# Shaping a nanobody against a helix-turn-helix regulator

A lysine at the end of a helix, long, greasy and tipped with positive charge, marks this site on a helix-turn-helix transcriptional regulator from Thalassomonas. The binder is a nanobody of 122 residues. Every structure and binding effect here is computed, and none has been measured.

Target sequence, possibly a single domain: MDGRMLLNSKNLKKLRKIKGLSQEKLAQECKDHRIQLSIASIKRAETGKQVLYRTAAALASYYQVSIDEICSQPG

Starting nanobody: QVQLVESGGGSAQPGGSLRLSCAVSGSIDLIISMGWFRQAPGKQRELVARIRRLIDRENYADSVKGRFTISRDNGWNTVYLQSNSLKPEDSAVYYCNVKRLGGRSLERFDYWGQGTQVTVSS

Predicted structure:
């Protein structure tokens, strides 16, 4: 296991839009809160590519949601 | 800020039905969850049913599955609990609950209604 997973890109985009953020602003918000999350990782997650487990944790931490709310359903 | 107003509680006979409503106003754009909890005297507050914005399926306590149905309006302004086949053990104060994300903060907020009593005769 390479420590990667697929996130629900639809839910991630919805959360970002609920917060009123561009991808660039989301990356800056994470930096301001000392959460390691690059714009490249955000783009990968929102385009349906596999991401590291720590990227998933960073997104869950920033959005204050559980992993099951942003993970891909069966698949 | 979010305000919640519950209605629809009251008395019922075993086997009867009640429909609970919770009207939600204020900063509703950031809502991620709506649901119902209940608390009987001497017991902890327990989840009854929940709708989550990011999860397609509703969540129900085992004790109410098949009898209670949670629903909401399209605008996230109202959540309902259709409570059928009521039993004396369903007697409790029912609380509407809404979970909202912080705008730019990393906080999550819980809002609770005042509670509405449901009493099912034994």

Numbering runs sequentially along each chain, without an antibody scheme. That lysine is the target's Lys19, and the nanobody's CDR3 hydrogen-bonds to it through the backbone. CDR1 touches the target's Ile18, while CDR2 lies near Asn11 and Glu69. All mutations are in the binder, and each round is compared with the reference, the best design so far.

## Round 1

Does R52P strengthen the binder's hold on the target?

Prediction: No, binding gets weaker. Arg52 in CDR2 only grazes the target's Asp68 and Glu69, yet with proline the complex cannot be placed reliably. Losing a positive charge near two acids may matter, as may stiffening the loop.

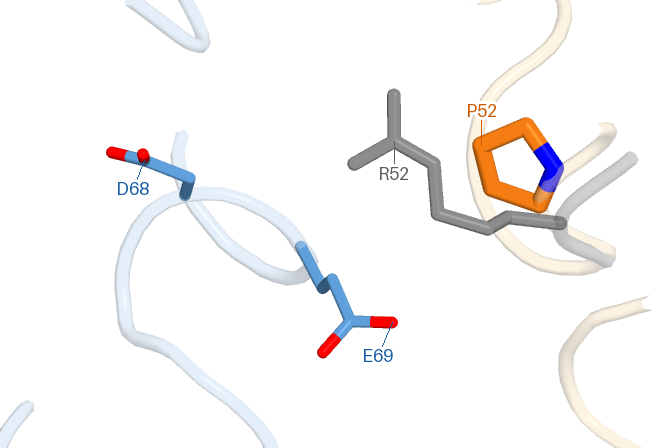
R52P near target Asp68 and Glu69, with the old side chain gray, the new one orange and target residues blue. Only one of the repeated predictions is pictured each time, with dashes for its possible hydrogen bonds; only those that persist from model to model count as bonds in the text.

## Round 2

True or false: I32L + R104G + S105L binds less tightly than the reference.

Prediction: True. Leu32 in CDR1 finds the target's Val65, and Leu105 in CDR3 rests against Glu29, His33 and Tyr62. However, Gly104 gives up arginine's salt bridge to Glu29 and contact with Leu21, making only a backbone bond to Lys19. Those losses may outweigh the new packing.

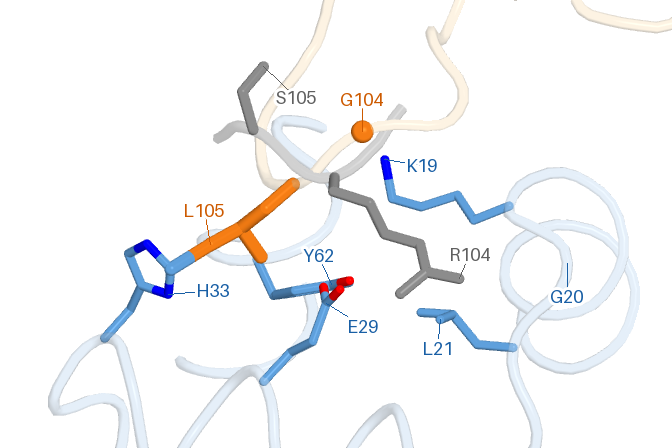
S105L and R104G with target Lys19, Leu21, Glu29, His33 and Tyr62.

## Round 3

Is I55N + G103R + S105L likely to hurt the interaction?

Prediction: Yes, it likely does. Asn55 and Arg103 hydrogen-bond to the target backbone at Asp68 and Ile18, respectively, and Leu105 meets His33 and Tyr62. Meanwhile, binder residues 101, 103 and 105 lose their Lys19 contacts, though Arg104 gains one. No single mutation can be blamed.

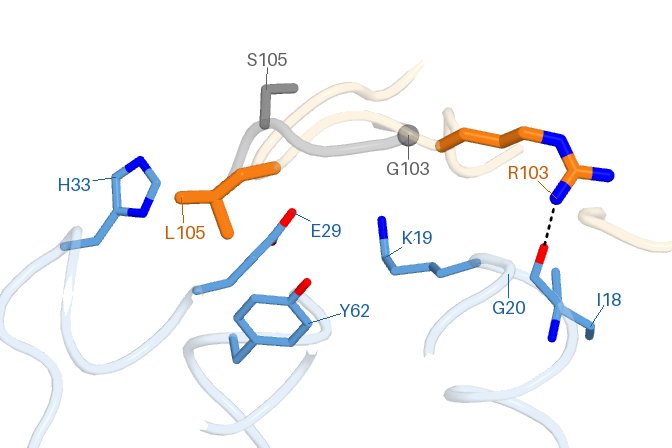
S105L and G103R with target Ile18, Lys19, His33 and Tyr62.

## Round 4

Is L101Q + G103F better, worse or the same for binding?

Prediction: Much worse. In the reference, Leu101 lies against the target's Lys19 and Gly103 bonds to it through the backbone. The variant has no dependable pose. A polar glutamine may suit lysine's hydrocarbon stem poorly, or phenylalanine may crowd the loop.

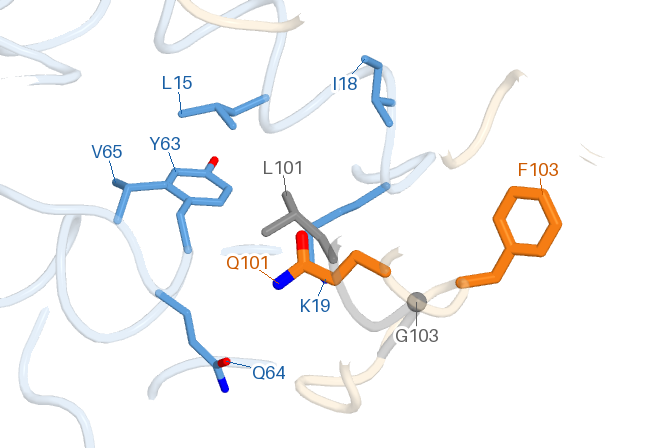
L101Q and G103F with target Ile18, Lys19 and Tyr63.

## Round 5

Does L30S + G103R tend to improve or spoil binding?

Prediction: It tends to improve it, and both mutations enter the reference. Ser30 keeps leucine's contact with the target's Ile18. Arg103 only brushes Ile18, Lys19 and Gly20, while backbone bonding to Lys19 shifts from binder residues 103 and 105 to Arg104. These contacts do not clearly explain the gain.

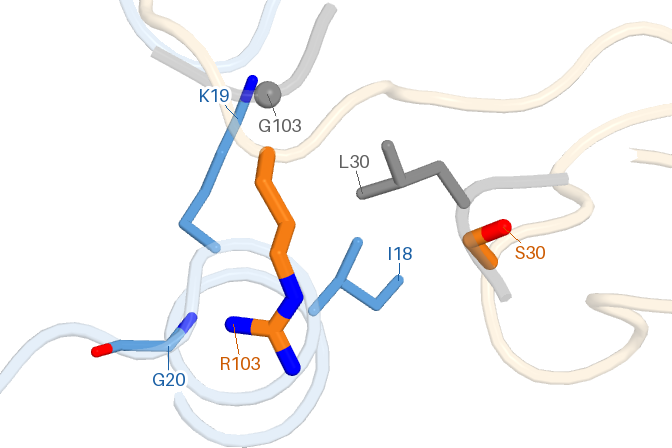
G103R and L30S with target Ile18, Lys19 and Gly20.

## Round 6

Does S30K + I55L + R57E improve, impair or maintain binding?

Prediction: It likely impairs it severely. No reliable pose remains. Ser30 sits on the target's Ile18 in the reference, Ile55 on Asp68 and Glu69, and Arg57 just reaches Asp68. Glu57 would bring negative charge toward those acids, and Lys30 positive charge toward a lysine-rich helix, so repulsion is plausible.

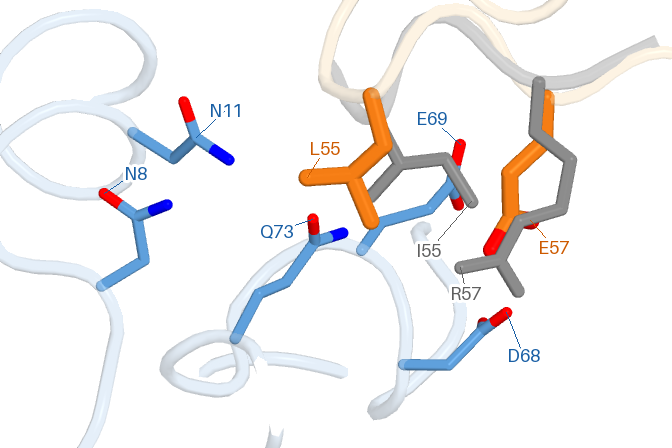
I55L and R57E, laid onto the reference pose, near target Asp68, Glu69 and Gln73.

## Round 7

Does R52G + L106I strengthen binding?

Prediction: No, binding gets far weaker. Glycine removes the salt bridge that Arg52 now makes with the target's Asp68. Isoleucine, branched closer to the backbone, may fit differently where Leu106 meets His33, Tyr62 and Gln64. With the variant's placement uncertain, either could be responsible.

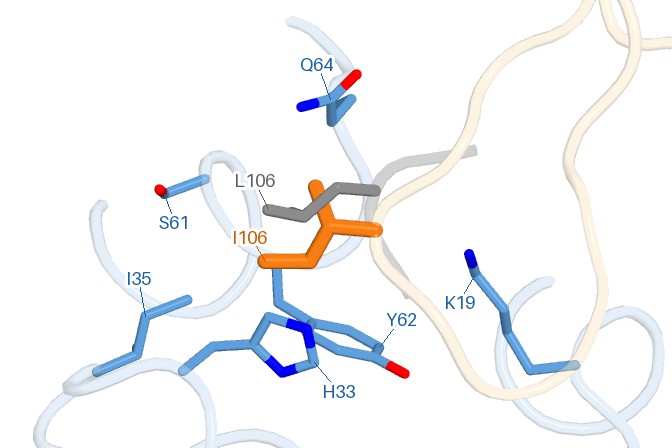
L106I with target His33, Tyr62 and Gln64.

## Round 8

True or false: R52P binds less tightly than the present reference.

Prediction: True, by a wide margin. Proline trades the salt bridge with the target's Asp68 for a glancing touch on Glu69, and the binder's Ser30 leaves Ile18. In this background, the arginine appears to help anchor CDR2.

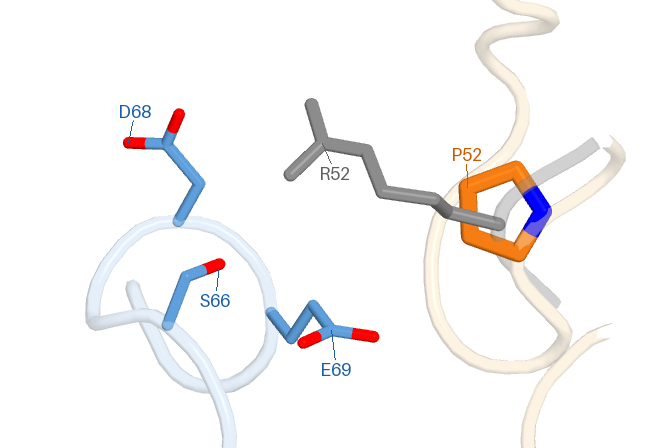
R52P with target Ser66, Asp68 and Glu69.

## Round 9

Is S30A likely to hurt the interaction?

Prediction: Yes, it likely does. Alanine hardly reaches the target's Ile18, where serine sits snugly, and the binder's distant Ser105 loses a hydrogen bond to Tyr62. Serine's hydroxyl may help seat CDR1, although it shows no hydrogen bond to the target.

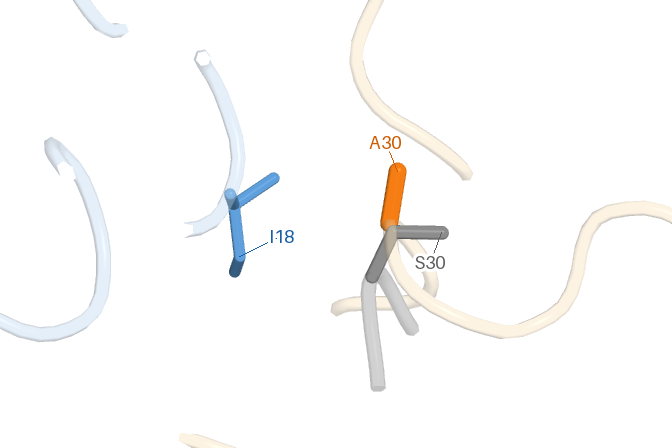
S30A beside target Ile18.

## Round 10

Is I32L + I55N + S105L better, worse or the same for binding?

Prediction: Better, and all three are carried forward. Leu32 settles onto the target's Val65, which isoleucine only skims. Asn55 turns plain packing into hydrogen bonds with Asp68, including its backbone. Leu105 gives up serine's bonds to Glu29 and Tyr62 but stays against the His33 and Tyr62 rings. Each mutation appears in an earlier losing combination, so context evidently matters.

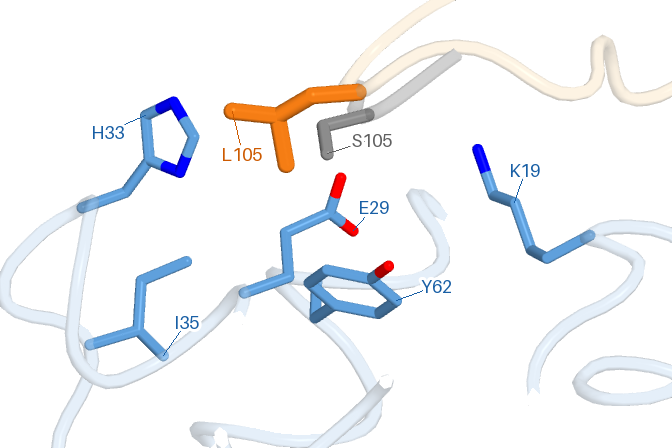
S105L with target Glu29, His33 and Tyr62.

## Round 11

Does R53M + G102Y + R108M tend to improve or spoil binding?

Prediction: It tends to spoil it badly. Met53 removes a like charge near the target's Lys14, but Met108 cannot make arginine's side-chain hydrogen bond to Gln64. Tyr102 puts a large ring where glycine's backbone bonds to Lys19. No trustworthy pose emerges to separate these effects.

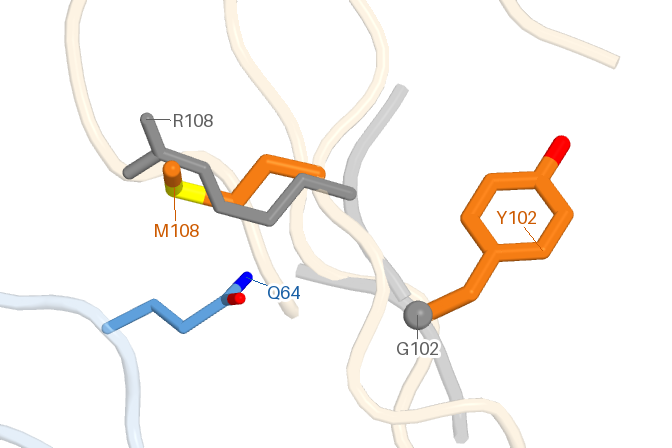
R108M and G102Y, laid onto the reference pose, with target Gln64.

## Round 12

Does G102S improve, impair or maintain binding?

Prediction: It likely impairs it severely. Ser102 retains the backbone bond to the target's Lys19, but the binder's Arg104 loses its own, Leu106 leaves Gln64 and Ser30 leaves Ile18. Such scattered losses suggest that CDR3 needs a backbone shape that glycine adopts most easily.

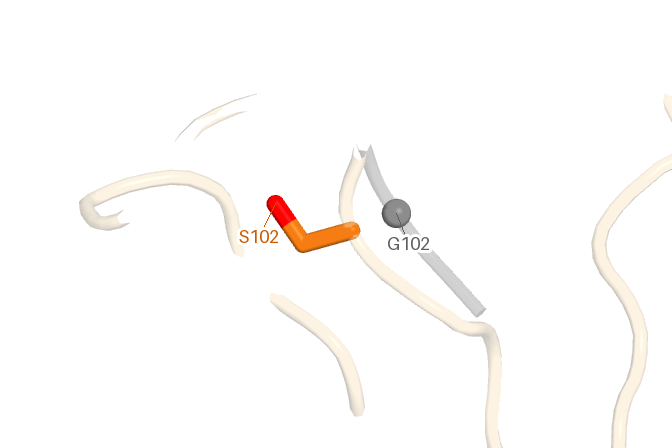
G102S, with no target residue close enough to be drawn.

## Round 13

Does L54Y + R104Q strengthen binding?

Prediction: No, binding gets much weaker. Tyr54 keeps leucine's contacts with the target's Asn11, Leu15 and Glu69 and adds Lys14. Gln104 preserves the backbone bond to Lys19. The contacts leave the drop unexplained, though the ring may be too bulky.

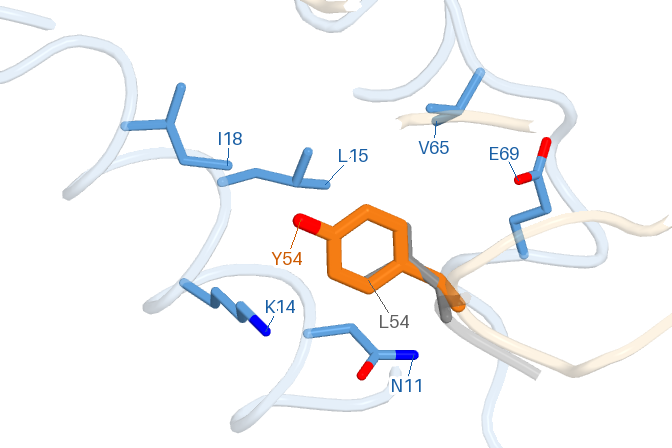
L54Y with target Asn11, Lys14, Leu15 and Glu69.

## Round 14

True or false: R108T binds less tightly than the reference.

Prediction: False; it binds more tightly and becomes the reference. Thr108 in CDR3 still leans on the target's Gln64, without arginine's hydrogen bond to its backbone, and the binder's Leu106 regains Tyr62. A compact side chain may let the loop settle closer.

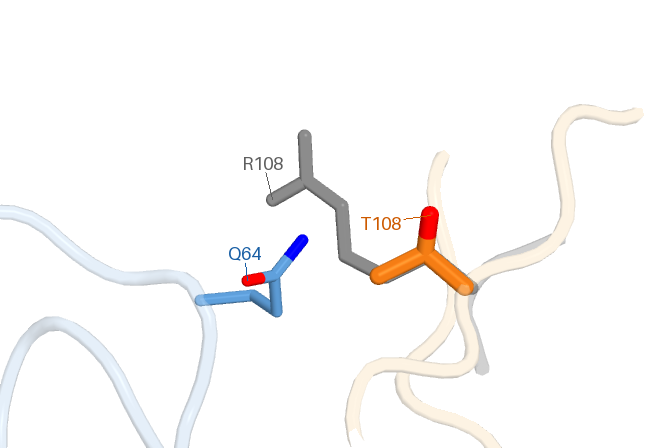
R108T beside target Gln64.

## Round 15

Is R52P + R104G likely to hurt the interaction?

Prediction: No, it probably stays about the same, and the reference is kept. Pro52 still touches the target's Glu69 but loses arginine's bond to Ser66 and salt bridges to Asp68 and Glu69. The binder's Arg50 now pairs with Glu69, perhaps compensating. Gly104 maintains the backbone bond to Lys19, which needs no side chain.

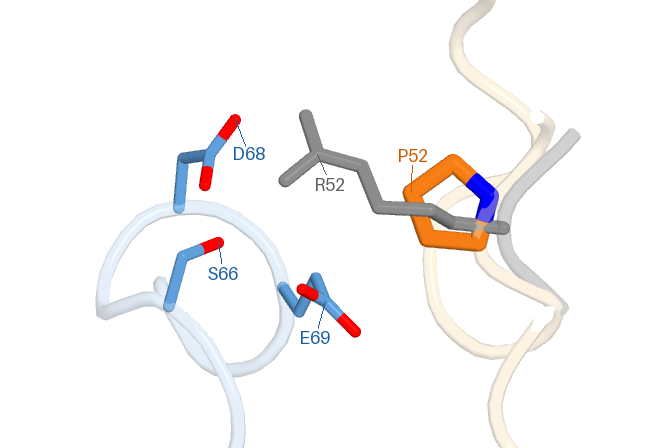
R52P with target Ser66, Asp68 and Glu69.

## Round 16

Is N55I + R57V + G102A better, worse or the same for binding?

Prediction: Far worse. Ile55 touches the target's Asp68 without asparagine's hydrogen bonds, and Val57 loses arginine's links to Asp68 and Gly75. Ala102 keeps its Lys19 bond, but binder Ser30 and Leu106 slip from Ile18 and Gln64, as with G102S. Both loops may contribute.

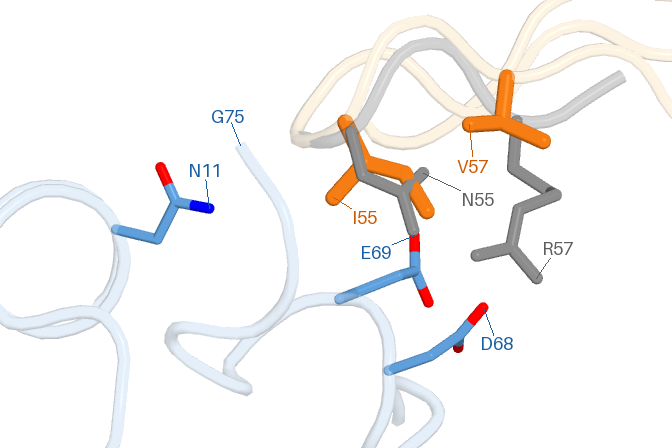
N55I and R57V with target Asp68, Glu69 and Gly75.

## Round 17

Does L32S + N55I + R103K tend to improve or spoil binding?

Prediction: It tends to spoil it badly. Ser32 no longer reaches the target's Val65, Ile55 forfeits the Asp68 hydrogen bonds, and Lys103 only brushes Lys19, where arginine lies against it. The binder's Arg57 also loses its Asp68 salt bridge. All three loops lose contacts, so the blame cannot be assigned.

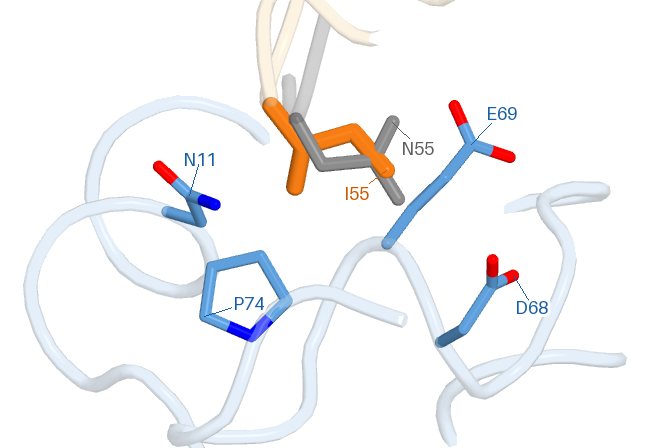
N55I with target Asn11, Asp68 and Glu69.

## What this target wants

The best design is the reference from round 14, carrying L30S + I32L + I55N + G103R + S105L + R108T. It is predicted to bind far better than the starting nanobody, with a confidently modelled interface.

Final nanobody: QVQLVESGGGSAQPGGSLRLSCAVSGSIDSILSMGWFRQAPGKQRELVARIRRLNDRENYADSVKGRFTISRDNGWNTVYLQSNSLKPEDSAVYYCNVKRLGRRLLETFDYWGQGTQVTVSS

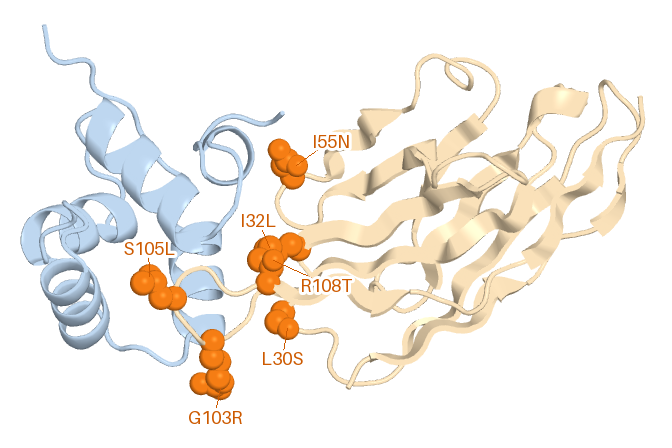
The final complex, with the target pale blue, the binder pale orange and side chains that differ from the start as orange spheres.

Around the target's Lys19, the predictions favor backbone hydrogen bonds from binder positions 102 and 104, with Leu101 and Arg103 packed alongside. Position 102 is best left as glycine, since even serine is costly.

At the acidic Asp68 and Glu69, they favor hydrogen-bond donors and positive charge: Asn55, Arg57 and Arg52. Arg52 proves replaceable only in a late background, together with R104G and with Arg50 stepping in.

Elsewhere, they favor leucines: binder Leu32 on Val65, Leu54 on Asn11 and Leu15, Leu105 on His33 and Tyr62, and Leu106 on Tyr62 and Gln64. Small polar residues suit the edges, with Ser30 beside Ile18 and Thr108 beside Gln64.

The predictions argue against any side chain at 102 and alanine at 30. Less certainly, because these mutations come only in combinations, they also argue against aromatic rings at 54 or 103, glutamine at 101, and acidic or purely greasy replacements facing Asp68.